The surface of Evasin-1 that this binder covers runs from a helix bearing neighbouring arginines, through a loop with exposed leucine and proline side chains, into a strand carrying an aspartate. An arginine and a tryptophan from nearer the C-terminus flank it. Evasin-1 is a chemokine-binding protein of the tick Rhipicephalus sanguineus, and the binder is an antibody Fv with a heavy chain (HC) and a light chain (LC).

Target sequence: EDDEDYGDLGGCPFLVAENKTGYPTIVACKQDCNGTTETAPNGTRCFSIGDEGLRRMTANLPYDCPLGQCSNGDCIPKETYEVCYRRNWRDKKN

Starting design: VH: QVQLVQSGAEVKKPGSSVKVSCKASGYTIHKYNISWVRQAPGQGLEYLGIIILRINYTNYNEKFKGRVTITADKSTSTAYMELSSLRSEDTAVYYCARGGGTTILNFNATDVWGQGTMVTVSS VL: DVVMTQSPLSLPVTLGQPASISCRSSQSLVNDDGYIFLYWFQQRPGQSPRRLIYEASNRDSGVPDRFSGSGSGTDFTLKISRVEAEDVGVYYCMQNVDIPPTFGQGTKLEIK

Every structure and outcome here is a computed prediction, and none has been tested in the laboratory. Residues are numbered sequentially along each chain, without an antibody numbering scheme. Binder residues carry HC or LC, and all others belong to the target.

At the start, HC CDR2 lies over Leu61, Pro62 and Asp64, while HC CDR3 reaches the patch around Met57 and Tyr63. LC CDR1 meets Arg55, Arg56, Arg86 and Trp89, and LC CDR3 follows the loop from Thr58 to Leu61. Each candidate is built from and compared with the reference, meaning the best design so far.

Q: What happens with HC G100S and LC N96D?

A: Predicted binding is essentially unchanged, and the starting design remains the reference. There, HC Gly100 has no consistent contact with the target, and LC Asn96 forms a backbone hydrogen bond with Thr58. Such a bond could survive a change of side chain, but the candidate cannot be placed reliably, so its contacts offer no explanation.

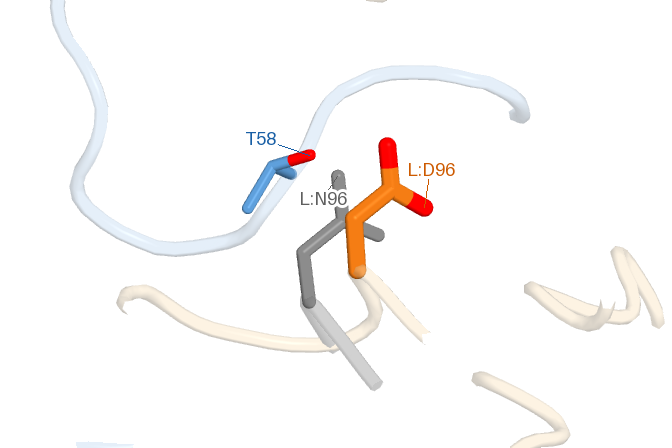
LC N96D is shown near target Thr58, with the old side chain gray, the new one orange and the target's residues blue. Throughout, dashed lines are the polar contacts of just the one model drawn; only those that persist from model to model count as bonds in the text.

Q: How does swapping isoleucine for leucine in HC I52L and LC I99L turn out?

A: The pair is predicted to be harmless, but brings no gain and is not kept. HC Ile52 rests against Leu61 and Pro62, whereas HC Leu52 lies along Pro62, Tyr63 and Asp64. LC Leu99 keeps the contact with Leu61 but loses Asn60. The binder shifts, bringing HC Arg54 and HC Ile55 to Tyr81, while LC Glu55 loses its salt bridge to Arg55. Gains on one side may offset losses on the other.

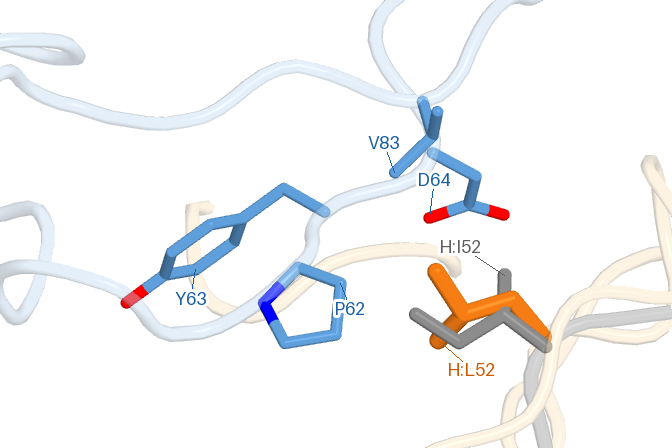
HC I52L appears with target Pro62, Tyr63, Asp64 and Val83, the old binder overlaid on the new pose.

Q: What do HC G100S and HC I104R do together?

A: The modelled interface is about as good as before, so the reference stands. HC Ile104 sits against Ile49, Gly53, Met57 and Tyr63. The arginine still covers Met57 and Tyr63, and it also leans on Arg56 and hydrogen bonds to that residue's backbone. Its long aliphatic stem plausibly stands in for part of the isoleucine. HC Ser100 finds no lasting partner, and the salt bridge from LC Glu55 to Arg55 is lost.

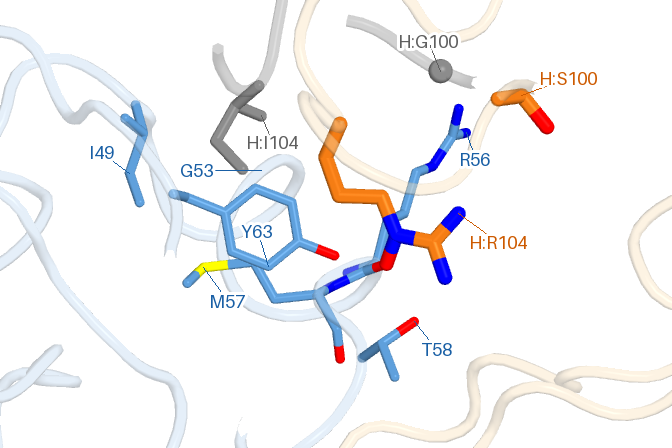
HC I104R and HC G100S are drawn with target Ile49, Gly53, Arg56, Met57, Thr58 and Tyr63.

Q: How does a candidate with HC F107E and LC N31Q fare?

A: It is expected to reduce affinity and is set aside. In the reference, HC Phe107 lies against Arg56, and LC Asn31 hydrogen bonds to the Arg55 backbone while touching Arg86. Glutamate offers a complementary charge but removes the aromatic face, and glutamine may be too long for the backbone bond. Either could matter, though the new binding position is too uncertain to tell.

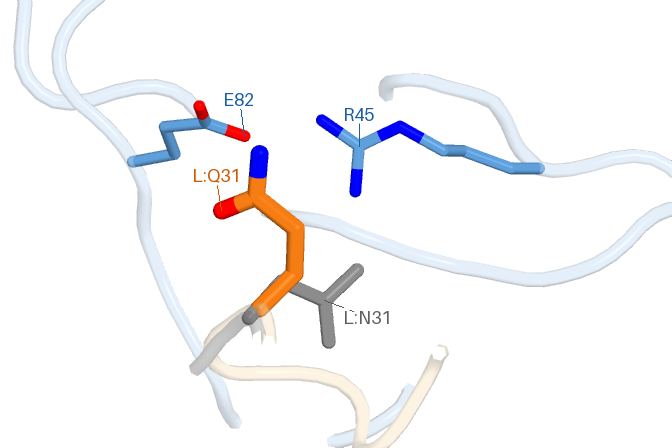
LC N31Q is shown with target Arg45 and Glu82, the old binder superimposed on the new pose.

Q: What if HC I52L, LC N96D and LC I99L are combined?

A: Predicted binding is reduced, and the reference stays. The original residues contact the loop at Thr58, Asn60, Leu61 and Pro62, and no dependable arrangement emerges for their replacements. Each substitution has already appeared in a neutral candidate, so tolerance in one setting does not guarantee it in another. Altering both LC CDR3 positions together may disturb the fit along this loop.

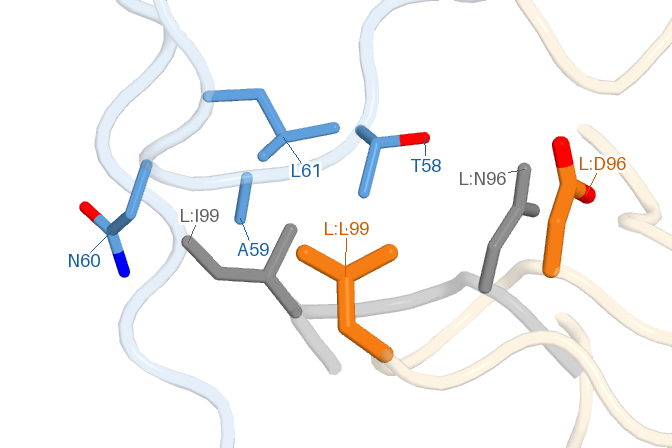
LC I99L and LC N96D appear beside target Thr58, Ala59, Asn60 and Leu61.

Q: What comes of HC T102K, HC F107Y and LC D32I?

A: The combination is predicted to be harmful and is dropped. HC Thr102 pairs backbone to backbone with Asp64 in the reference, HC Phe107 touches Arg56, and LC Asp32 touches Trp89. Adding a lysine and removing an aspartate makes the binder more positive, which may suit an arginine-rich surface poorly. Without a trustworthy model of the new contacts, that remains a guess.

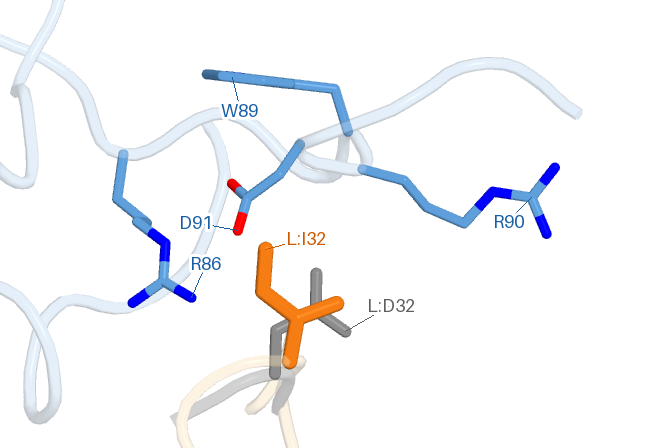
LC D32I is drawn with target Arg86, Trp89, Arg90 and Asp91.

Q: Where do HC I55V, LC N96H and LC D98V lead?

A: They leave predicted binding about the same and are not carried forward. LC His96 retains the backbone hydrogen bond with Thr58 and adds packing against Thr58 and Leu61. LC Val98 only grazes Thr58, giving up the aspartate's contact with Ala59 and hydrogen bond to Asn60. HC Val55 merely brushes Tyr81 and Val83, where isoleucine covered Pro62, Asp64 and Val83. The binder moves, and new packing by HC Ile52 and HC Tyr57 may help compensate.

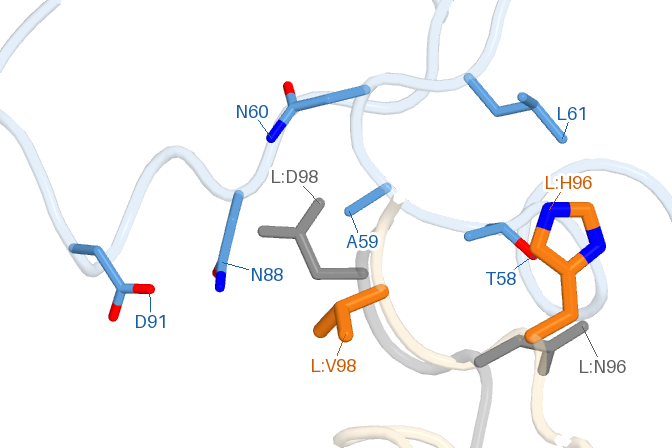
LC D98V and LC N96H are shown with target Thr58 to Leu61, Asn88 and Asp91.

Q: What is the effect of HC T102K, LC N31G and LC V97D?

A: The modelled interface deteriorates, leaving the reference in place. All the replaced residues hydrogen bond to the target's backbone: HC Thr102 at Asp64, LC Asn31 at Arg55 and LC Val97 at Ala59. Glycine removes the asparagine's amide and may loosen LC CDR1, while the new charges may unsettle the other pairings. The candidate has no well-defined placement, and the blame cannot be divided.

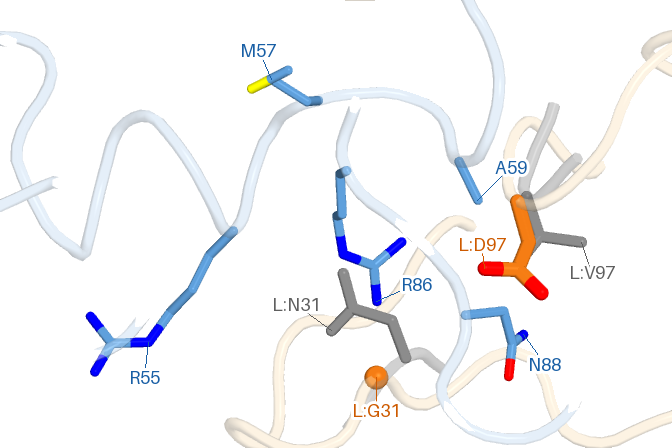
LC V97D and LC N31G appear with target Arg55, Met57, Ala59, Arg86 and Asn88.

Q: What about the adjacent substitutions LC V97L and LC D98Q?

A: These are expected to reduce affinity, and neither is kept. In the reference, LC Val97 pairs with the Ala59 backbone and LC Asp98 hydrogen bonds to Asn60. Leucine lacks the beta branching that favors an extended backbone, and glutamine is longer than aspartate and uncharged. Either might disturb these bonds, but the new geometry is not predicted with confidence.

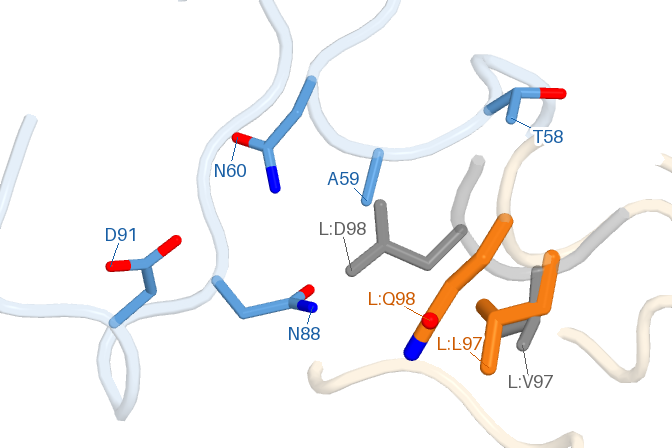
LC D98Q and LC V97L are drawn with target Thr58, Ala59, Asn60, Asn88 and Asp91.

Q: What happens when HC N106G accompanies HC G100S and HC I104R?

A: Predicted binding is slightly improved, and this candidate becomes the reference. HC Arg104 leaves the isoleucine's hydrophobic patch to lie against Tyr81 and hydrogen bond to it. HC Ser100 just reaches Tyr63, and LC Glu55 switches its salt bridge from Arg55 to Arg56. Only HC N106G separates this candidate from the earlier neutral pair, yet neither residue at that position holds a contact with the target. Glycine may act indirectly, letting HC CDR3 bend differently.

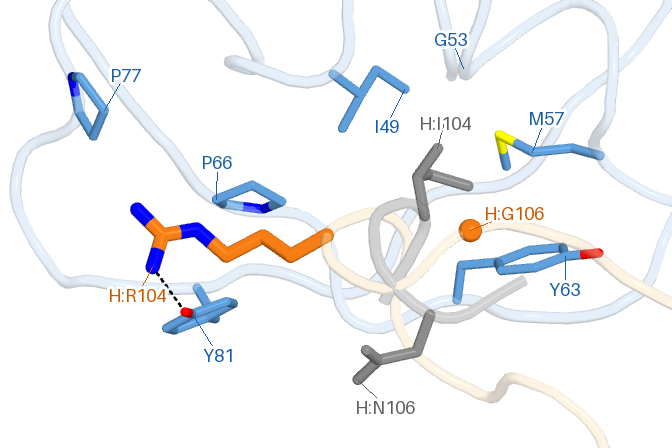
HC I104R and HC N106G are shown with target residues including Ile49, Met57, Tyr63 and Tyr81.

Q: How does the design respond to LC D33Q and LC F37S?

A: The modelled interface improves, and both substitutions enter the reference. LC Asp33 touches Arg55 and forms a salt bridge with Arg86. Glutamine holds Arg86 through a hydrogen bond, bonds to the backbones of Asp51 and Arg55, and nestles against Leu15, Leu54 and Arg55. LC Ser37 gives up the phenylalanine's packing with Arg56 and Met57. A longer side chain that both donates and accepts hydrogen bonds plausibly suits the helix, although neither substitution is tested alone.

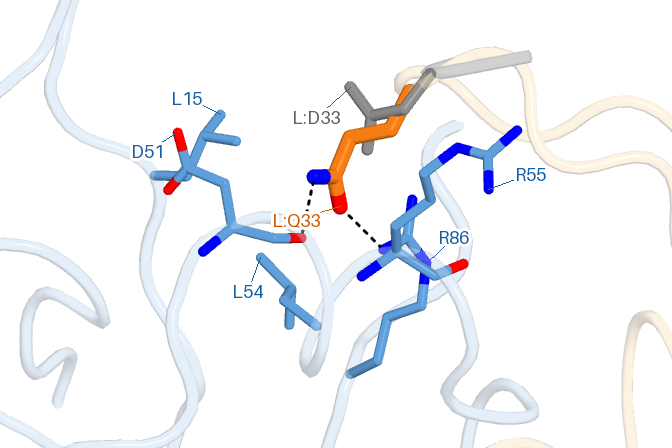
LC D33Q appears with target Leu15, Asp51, Leu54, Arg55 and Arg86.

Q: What results from HC I52L, HC Y57T and LC V97I?

A: The set is predicted to be helpful and is carried forward as the new reference. HC Leu52 trades Leu61 for Tyr63 while staying on Pro62, which the smaller HC Thr57 also still touches. LC Ile97 preserves the backbone pairing with Ala59 but loses the valine's contact with Trp89. Nearby, HC Arg54 and HC Ile55 gain packing against Tyr81, and HC Asn59 reaches Pro62. This suggests a better seating of HC CDR2, with no single substitution clearly responsible.

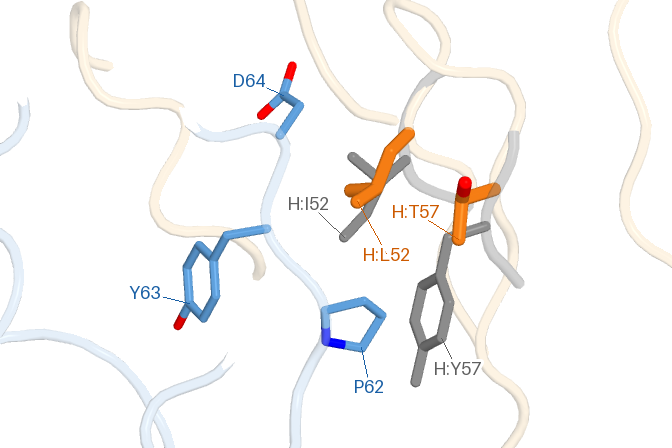
HC I52L and HC Y57T are drawn with target Pro62, Tyr63 and Asp64, the old binder overlaid on the new pose.

Q: How do HC R54L and LC I97Y affect the design?

A: Predicted binding is sharply reduced, and the reference is retained. HC Arg54 forms a salt bridge with Asp64 and a hydrogen bond with Tyr81, neither of which leucine can supply. A bulky LC Tyr97 might also disrupt the backbone pairing with Ala59. Both explanations rest on the reference, because the candidate settles into no reliable position.

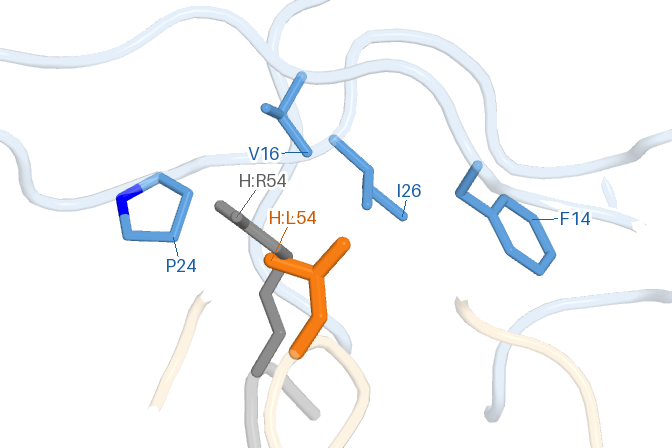
HC R54L is shown with target Phe14, Val16, Pro24 and Ile26, the old binder superimposed on the new pose.

Q: What do the tryptophans of HC R54W and LC Q33W do?

A: They are predicted to be very harmful and are discarded. The candidate replaces both the arginine that engages Asp64 and Tyr81 and the glutamine that links the Asp51 backbone with Arg86. Large, rigid, uncharged rings probably cannot reproduce those polar interactions, though where they would sit is unresolved.

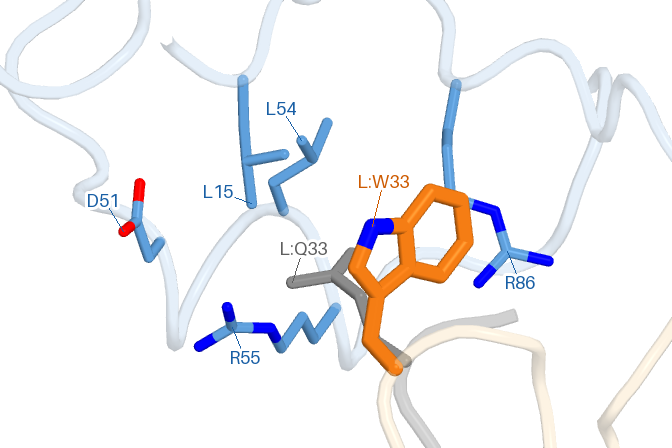
LC Q33W appears with target Leu15, Asp51, Leu54, Arg55 and Arg86.

Q: What follows from HC R104V, HC L105I and LC D98E?

A: The modelled interface deteriorates, so these are not adopted. HC Arg104 only skims Tyr63 in the current reference, and valine restores packing with Ile49, Met57 and Tyr63. However, HC Ile105 loses the leucine's contact with Arg56, and the salt bridge from LC Glu55 to Arg56 disappears. LC Glu98 lacks the aspartate's hydrogen bonds to Asn60 and Asn88, and LC Ile99 loses its backbone bond to Ala59. These losses seem to outweigh the recovered hydrophobic contact.

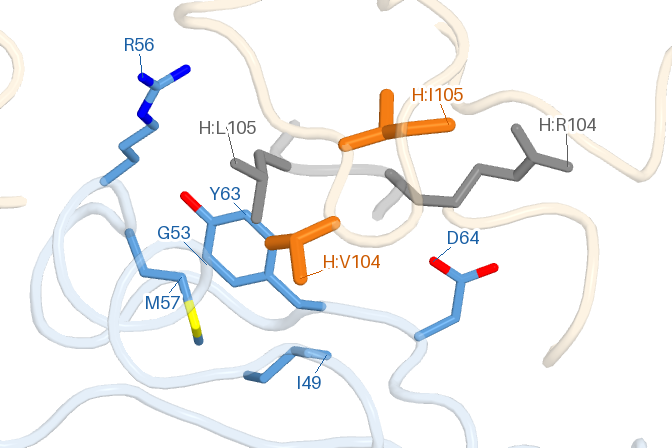
HC R104V and HC L105I are drawn with target Ile49, Gly53, Arg56, Met57, Tyr63 and Asp64.

Q: What happens with HC I50L and the reversion LC I97V?

A: The pair is expected to reduce affinity, and the reference holds. HC Leu50 sits more fully against Leu61 than isoleucine does, and LC Val97 keeps the backbone bond with Ala59. Elsewhere HC His30 gains Tyr81 and HC Leu52 gains Asp64, but HC Arg54 loses packing with both, and HC Ile55 leaves Asp64. The substituted residues' own contacts do not explain the decline, which may stem from this rearrangement.

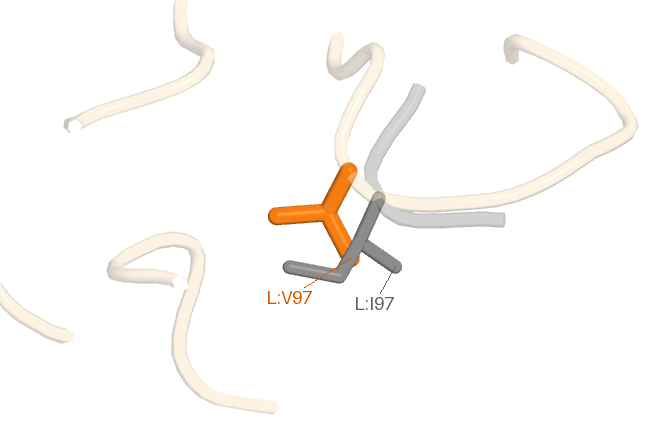
LC I97V is shown with no target residue near enough to draw.

The best design overall carries HC I52L, Y57T, G100S, I104R and N106G, together with LC D33Q, F37S and V97I. Its predicted binding is greatly improved over the start, and its interface is modelled with moderate confidence.

Final design: VH: QVQLVQSGAEVKKPGSSVKVSCKASGYTIHKYNISWVRQAPGQGLEYLGIILLRINTTNYNEKFKGRVTITADKSTSTAYMELSSLRSEDTAVYYCARGSGTTRLGFNATDVWGQGTMVTVSS VL: DVVMTQSPLSLPVTLGQPASISCRSSQSLVNDQGYISLYWFQQRPGQSPRRLIYEASNRDSGVPDRFSGSGSGTDFTLKISRVEAEDVGVYYCMQNIDIPPTFGQGTKLEIK

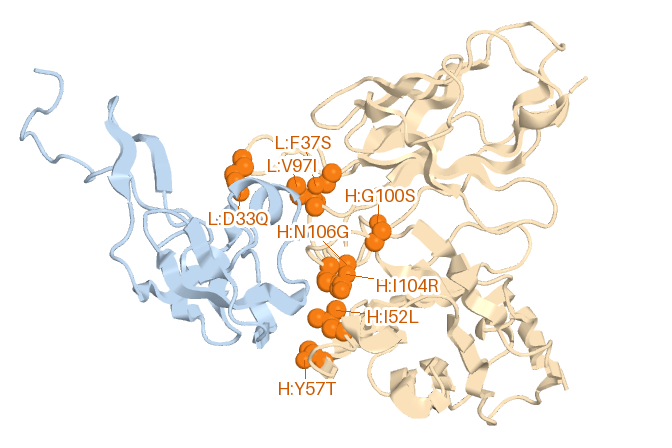
The whole final complex shows the target in pale blue and the binder in pale orange, with side chains that differ from the start as orange spheres.

On the target's strands, the predictions favor arginine at HC 54 to engage Asp64 and Tyr81, supported by aliphatic side chains at HC 52 and HC 55. Threonine at HC 57 is enough to touch Pro62. At the helix and Arg86, they favor the amides of LC Asn31 and LC Gln33, which reach the target's backbone, with acidic LC Asp32 and LC Glu55 pairing with arginines and HC Leu105 resting on Arg56. Along the loop from Thr58 to Leu61, they favor backbone hydrogen bonds from LC CDR3, with isoleucine at LC 97 and LC 99 and a short aspartate at LC 98. Glycine at HC 106 appears to give a small indirect benefit.

What to avoid is less certain, since the substitutions come in groups. The predictions weigh most heavily against candidates that put leucine or tryptophan at HC 54 alongside a bulky aromatic at LC 97 or LC 33. They also disfavor those that replace LC Asn31 or HC Phe107, or put lysine at HC 102. Overall, they favor keeping the polar anchors and backbone pairings intact while adjusting the packing around them.